# Mutating an antibody against an Aeromicrobium DUF4439 protein

A largely helical surface poses a chemical problem: small and nonpolar residues lie beside charged side chains and backbone carbonyls, and a binder must cover the former while accommodating the latter. The target here is a DUF4439 domain-containing protein from Aeromicrobium, possibly just one domain of it, and the binder is an antibody Fv.

Target sequence: MTSTETLQDWLALEHEAVWLYPVIGARYGALAERARRSYDDHGTVRDGLLTRLHQLKVEPVPPALSYDVGRVRTKGRAVAAARQLERDIAAVCLTLVGDSTDELRTYATRGLRRAALAELAWDGRPDAFPGLP

Starting antibody: VH: DVQLQESGPSLVKPSQTLSLTCSVTGDSISSDYWSWIRKFPGNRLEYMGYVFNEELPFYNPSLKSRISITRDTSKNQYYLDLNSVTTEDTATYYCANHQLTYWGQGTLVTVSA VL: DIVLTQSPATLSVTPGNSVSLSCRASQSIENDLHWYQQKSHESPRLLIKAASTRVSGIPSRFSGSGSGTDFTLSINSVETEDFGMYFCQQNYTVPWTFGGGTKLEIK

This is the structural model for those sequences.
């Protein structure tokens, strides 16, 4: 069940996003609007993945019991954490594109595009975090 | 047009819980973070914390876990509870949106025996 | 916590003259510094966001400058309606903090 395992890996990252973005937006006022948009987008994706897994009769992976707040302790780390999470989601979506056909491949391709655009949204220039790419 | 209004008692006895309500009109509270701020005698302002959803509030560490901020989206209201108050908690309490651009009118709460 | 130190504590000015109010942060907060006015019996009113961006509806005699740790609110040609308290506030990181305020009063 490689495609189902990949859907679960994607859902796990979406759970992390739904935790991460509210924490970023609440802590760093300059990032609040961007974080709200990312939170809303990932909430929609998470809900779609839950629906798909239920249709497949698969128990969806739950959110982690806790996430490491050290990744968001500074504004610069928070931006880097957001970028890395979007990269990780893109990688999972790309794997799913490779492992699927038909409608699921189309769904994964849309997910890949969303994650790539989201990574760009978190790539500030000259960003608020001197010393980052 | 977003408007916020505080309501609650103006006098609270020491050791009791101070409970305030912020009523929001002109926007849904589910789409933003919502804050409480207080102003002490002598013009010192303190950011108390915010709520976004039930799982992700922030509370100023200075309040030593005495604070709780909750919300009720069906009433479009959010709430401040401050436990075990002392006379040092006498202040004007304000509710505000996350970016602190919209403020309520403030309500003076006096803590005295 | 990031401490914001405002000076002077009180500033007496004759209407028509110009003034500058200082806010200094205990560490760099980039440009995440905001200025509020509060008149007696009123709620704070946001004047300047992000160090230098005037909020819609605020008179052009108000301007902000600075970045990092040193910030200034300038009021050109003070008017009688400008008297009151002025606070700086940072939202660079939690807990968000306010300065102690500068009282602008008539000379």

All structures and effects come from computer prediction, and none has been confirmed by experiment. H: and L: mark the antibody's heavy and light chains, each numbered sequentially; unprefixed residues are the target's. Each mutant is made from, and compared with, the parent sequence, meaning the best design so far.

## H:D32G, H:L56D and L:T93L

Problem. H:D32 in CDR-H1 forms a salt bridge with R36, H:L56 in CDR-H2 rests on P22, and L:T93 in CDR-L3 touches Y28. Where does this mutant stand against the parent sequence in predicted binding?

Solution. Far behind, with no reliable binding arrangement. Placing a carboxylate against nonpolar P22 may be costly, but the three mutations cannot be separated.

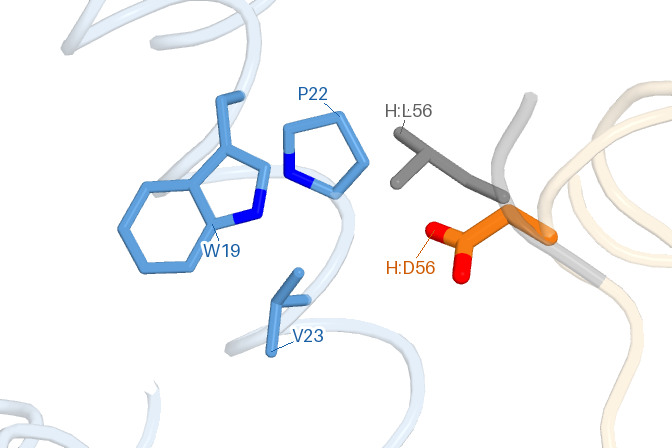
H:L56D near W19, P22 and V23, with the old side chain gray, the new one orange and target residues blue. Here and below, any dashes link polar atoms that lie close in one sampled model; some don't hold up in repeat predictions, and the text doesn't count them.

## H:Q99S, L:N91D and L:W96S

Problem. H:Q99 in CDR-H3 hydrogen-bonds to the G29 backbone. In CDR-L3, L:N91 lies against G29, bonding backbone to backbone, and L:W96 bonds to the R27 backbone. Do these mutations affect predicted binding?

Solution. They seem to: it weakens greatly, and the antibody's placement becomes uncertain. Two shorter side chains and a new charge plausibly spoil the fit around G29.

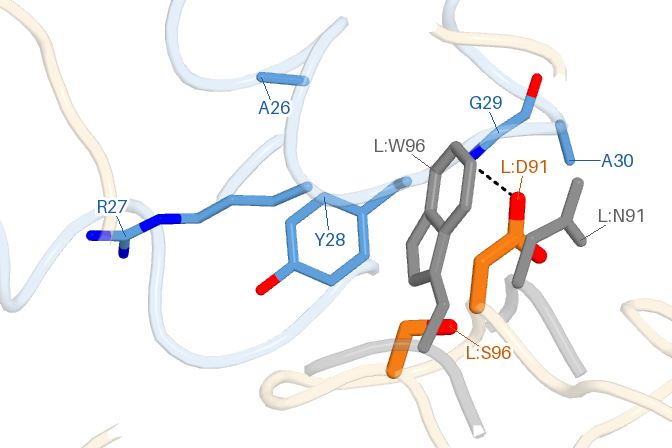
L:N91D and L:W96S beside the target stretch from A26 to A30.

## H:S31G, H:Y50F and L:N91F

Problem. The backbone of H:S31 hydrogen-bonds to R36, H:Y50 covers A26, and L:N91 meets G29. Does this mutant tighten or loosen the modelled complex?

Solution. Neither, to any clear degree. H:G31 only grazes R36, H:F50 still covers A26, and L:F91 keeps the backbone bond while reaching A30. Nearby, L:Y92 loses K75 and the bond to R27 passes from L:W96 to L:T93. Gains and losses may cancel, and the parent sequence stays.

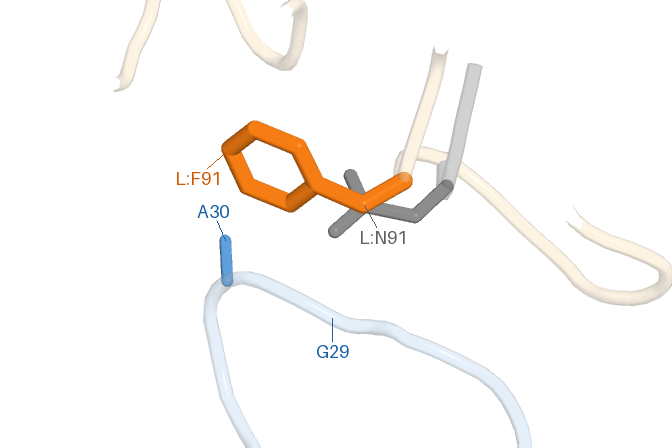
L:N91F beside G29 and A30.

## H:N53R, L:N91T and L:Y92F

Problem. H:N53 in CDR-H2 brushes Y39, L:N91 sits on G29, and L:Y92 leans against K75. Is the prediction better, worse or a tie?

Solution. Much worse, with no dependable complex to inspect. An added positive charge, a branched residue beside G29 and a missing hydroxyl are all possible causes.

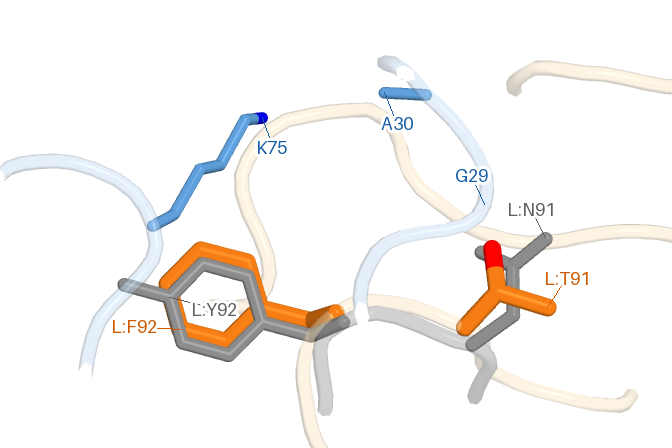
L:N91T and L:Y92F with G29, A30 and K75.

## H:Y33M, H:F52V and L:D32T

Problem. H:Y33 in CDR-H1 covers P22 and A26 and hydrogen-bonds to the P22 backbone. H:F52 contacts P22 and Y39, while L:D32 in CDR-L1 pairs with K75. Is this mutant predicted to bind more tightly?

Solution. No, far more weakly, and its position is unresolved. Removing two aromatic rings and a salt bridge together probably sacrifices too much.

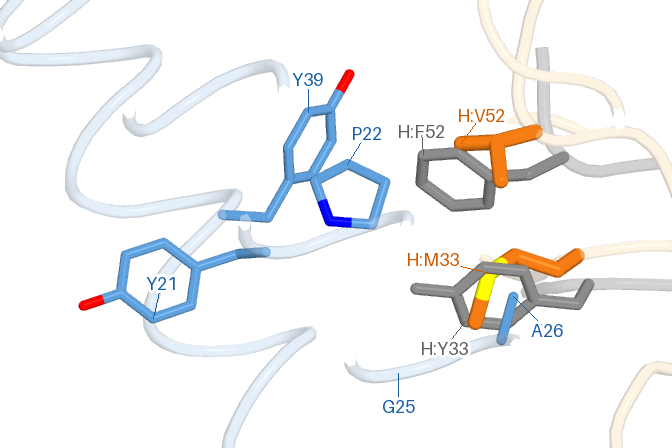
H:Y33M and H:F52V near P22, A26 and Y39.

## L:Y92R

Problem. The ring of L:Y92 lies against K75, which also forms salt bridges with L:E30 and L:D32. Is arginine a predicted downgrade?

Solution. Yes, a large one: this mutation alone leaves no credible docking. Arginine likely repels K75 and may compete for its acidic partners, besides removing the ring.

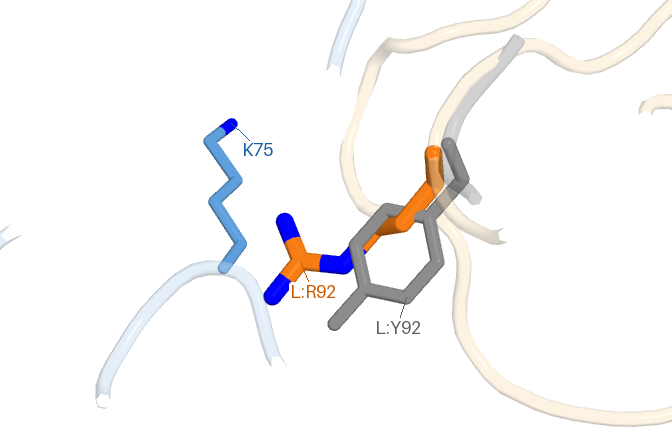
L:Y92R beside K75.

## H:L56F, L:D32N and L:Y92N

Problem. H:L56 touches P22, while L:D32 and L:Y92 both engage K75. How does this mutant's predicted binding compare with the parent sequence's?

Solution. It falls far behind, without a settled binding mode. Depriving K75 of both a charge partner and a ring is a plausible cause, though the bulkier H:F56 could contribute.

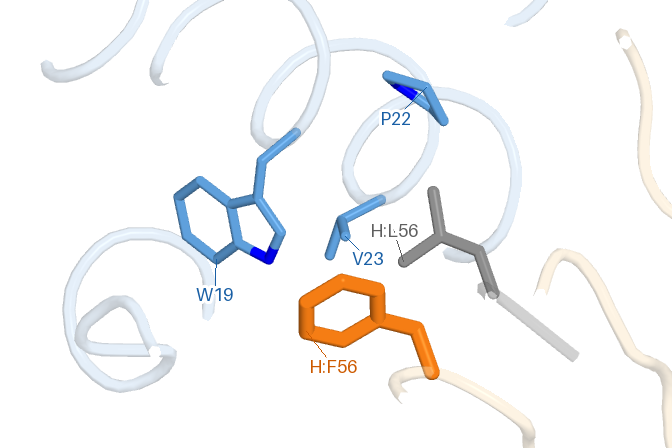
H:L56F near W19, P22 and V23.

## H:D32N, H:Y50V and L:T93V

Problem. H:D32 pairs with R36, H:Y50 rests on A26, and L:T93 contacts Y28. Do these mutations change predicted binding?

Solution. They seem to: it improves, and this mutant becomes the parent sequence. H:N32 and H:V50 make only glancing contact with R36 and A26, while L:V93 stays against Y28. Replacing threonine's hydroxyl with a methyl may suit that aromatic neighbour. No mutation earns individual credit, but the R36 salt bridge is dispensable in this combination.

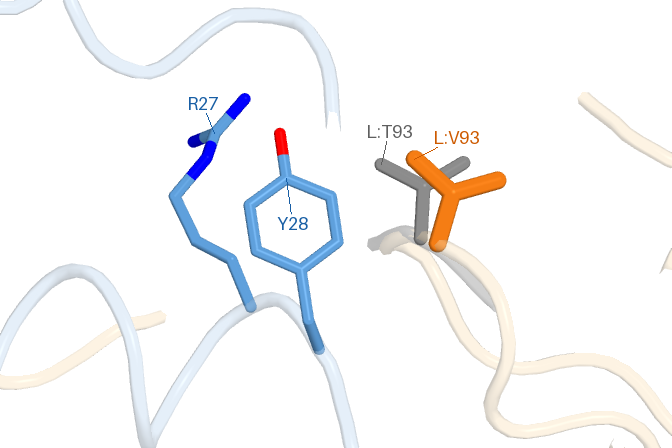
L:T93V with R27 and Y28.

## H:S31A

Problem. H:S31 now just skims R36 and D40. Does alanine tighten or loosen the modelled complex?

Solution. Neither. H:A31 has no lasting target contact, and H:L56 slips off P22 without evident cost. The serine hydroxyl probably contributes little; the parent sequence stays.

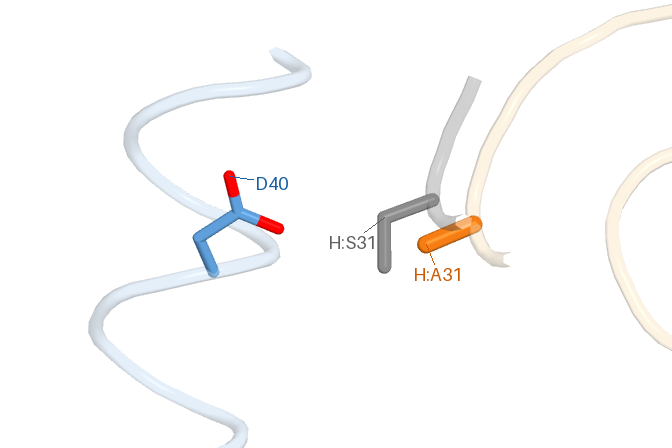
H:S31A near D40.

## H:Y33F, L:D32Y and L:V93A

Problem. H:Y33 covers P22, G25 and A26 and bonds to the P22 backbone. L:D32 pairs with K75, and L:V93 touches Y28. Better, worse or a tie in the prediction?

Solution. Far worse, with no trustworthy placement. The mutant removes a hydroxyl, a charge partner for K75 and some cover for Y28; this result alone cannot say which matters.

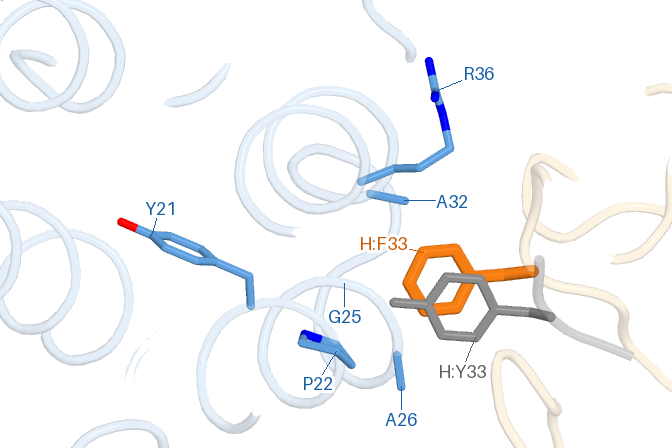
H:Y33F with P22, G25 and A26.

## L:N91V

Problem. L:N91 lies against G29 and shares a backbone hydrogen bond with it. Is valine predicted to bind more tightly?

Solution. No, binding is weaker. The G29 contacts survive, but L:V93 loses Y28 and L:V94 loses its backbone bond to R27. Branching close to the backbone may distort CDR-L3. That would fit the earlier mutants, in which branched threonine accompanied a collapse and phenylalanine a tie.

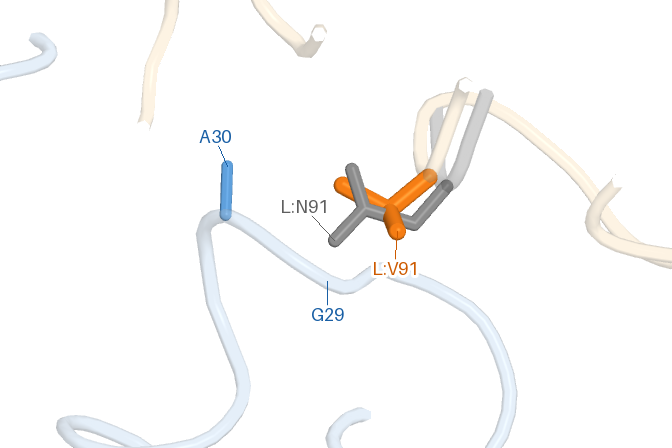
L:N91V beside G29 and A30.

## H:Y33F

Problem. H:Y33 covers P22, G25 and A26, with a hydrogen bond to the P22 backbone. Is phenylalanine alone a predicted downgrade?

Solution. No, an upgrade, and this becomes the parent sequence. The bond disappears, the ring keeps its contacts, and H:H98 settles against G25. The hydroxyl may cost more to bury than its bond repays. The earlier collapse involving H:Y33F therefore points to L:D32Y, L:V93A or the combination.

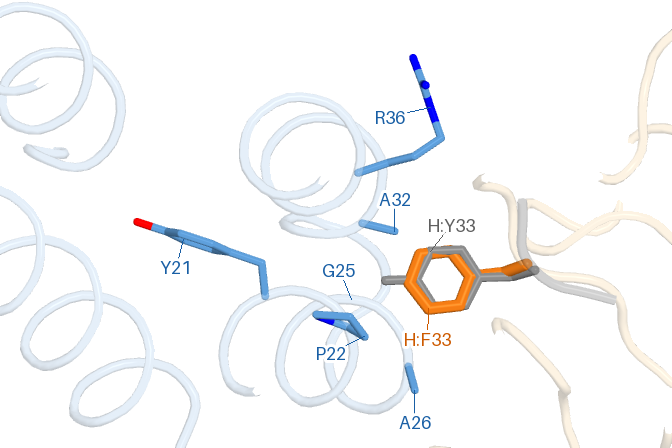
H:Y33F among P22, G25, A26 and R36.

## H:F52Y

Problem. H:F52 lies against P22 and Y39. Where does the tyrosine mutant stand in predicted binding?

Solution. Behind the parent sequence. It keeps those contacts and adds a hydrogen bond to D40, so contacts alone do not explain the loss. Stripping water from the hydroxyl and carboxylate may outweigh the new bond.

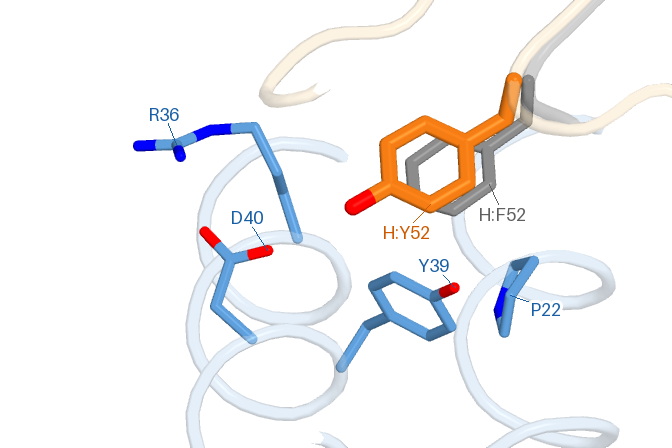
H:F52Y with P22, Y39 and D40.

## H:P57R, H:T101D and L:W96Y

Problem. Neither H:P57 in CDR-H2 nor H:T101 in CDR-H3 steadily touches the target. L:W96 rests on G29 and bonds to the R27 backbone. Do these mutations affect predicted binding?

Solution. They seem to: it improves, and all three are kept. H:R57 and H:D101 still make no steady contact, and L:Y96 covers G29 without the R27 bond. H:H98 gains a bond to the A26 backbone but lies less closely on G25, while H:L56 loses a contact with W19. The smaller ring or altered loop shapes could be responsible.

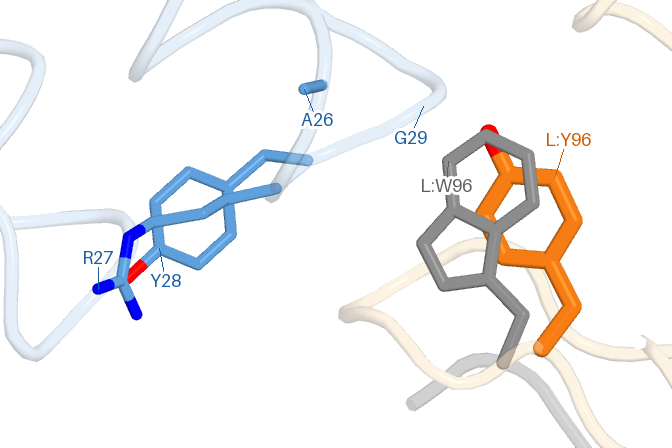
L:W96Y beside A26, R27, Y28 and G29.

## The resulting design and what the target wants

The best design carries H:D32N, H:Y33F, H:Y50V, H:P57R, H:T101D, L:T93V and L:W96Y. It is predicted to bind far better than the starting antibody, with a confidently modelled interface.

Final antibody: VH: DVQLQESGPSLVKPSQTLSLTCSVTGDSISSNFWSWIRKFPGNRLEYMGVVFNEELRFYNPSLKSRISITRDTSKNQYYLDLNSVTTEDTATYYCANHQLDYWGQGTLVTVSA VL: DIVLTQSPATLSVTPGNSVSLSCRASQSIENDLHWYQQKSHESPRLLIKAASTRVSGIPSRFSGSGSGTDFTLSINSVETEDFGMYFCQQNYVVPYTFGGGTKLEIK

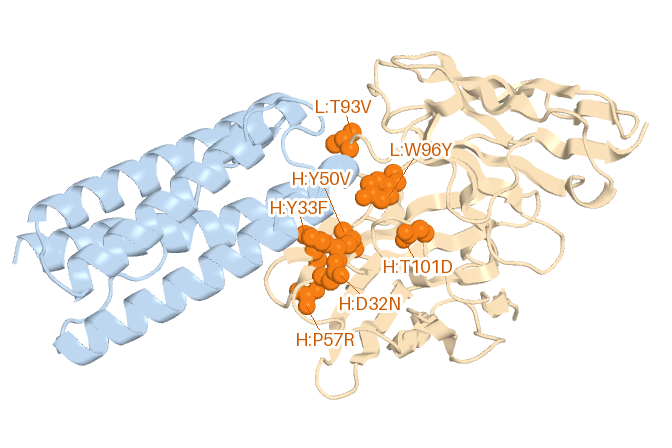
The whole final complex, with the target pale blue, the antibody pale orange and side chains that differ from the start as orange spheres.

The predictions favor nonpolar cover for the helical patch around P22: H:F33 over P22, G25 and A26, H:F52 against P22 and Y39, and H:L56 against P22 and V23. Phenylalanine beats tyrosine at both aromatic positions, even though tyrosine offers a hydrogen bond.

From G25 to G29, the favored design grips the target's backbone through H:H98 and the main chain of L:N91 and L:V94, while L:V93 covers Y28 and L:Y96 covers G29. Beta-branched residues at L:91 are best avoided.

K75 appears to want the acids L:E30 and L:D32 and the ring of L:Y92, with no positive charge at L:92. Every mutant replacing L:D32 fares far worse, although each carries other mutations. The R36 edge seems more forgiving, accepting neutral H:N32 and either serine or alanine at H:31.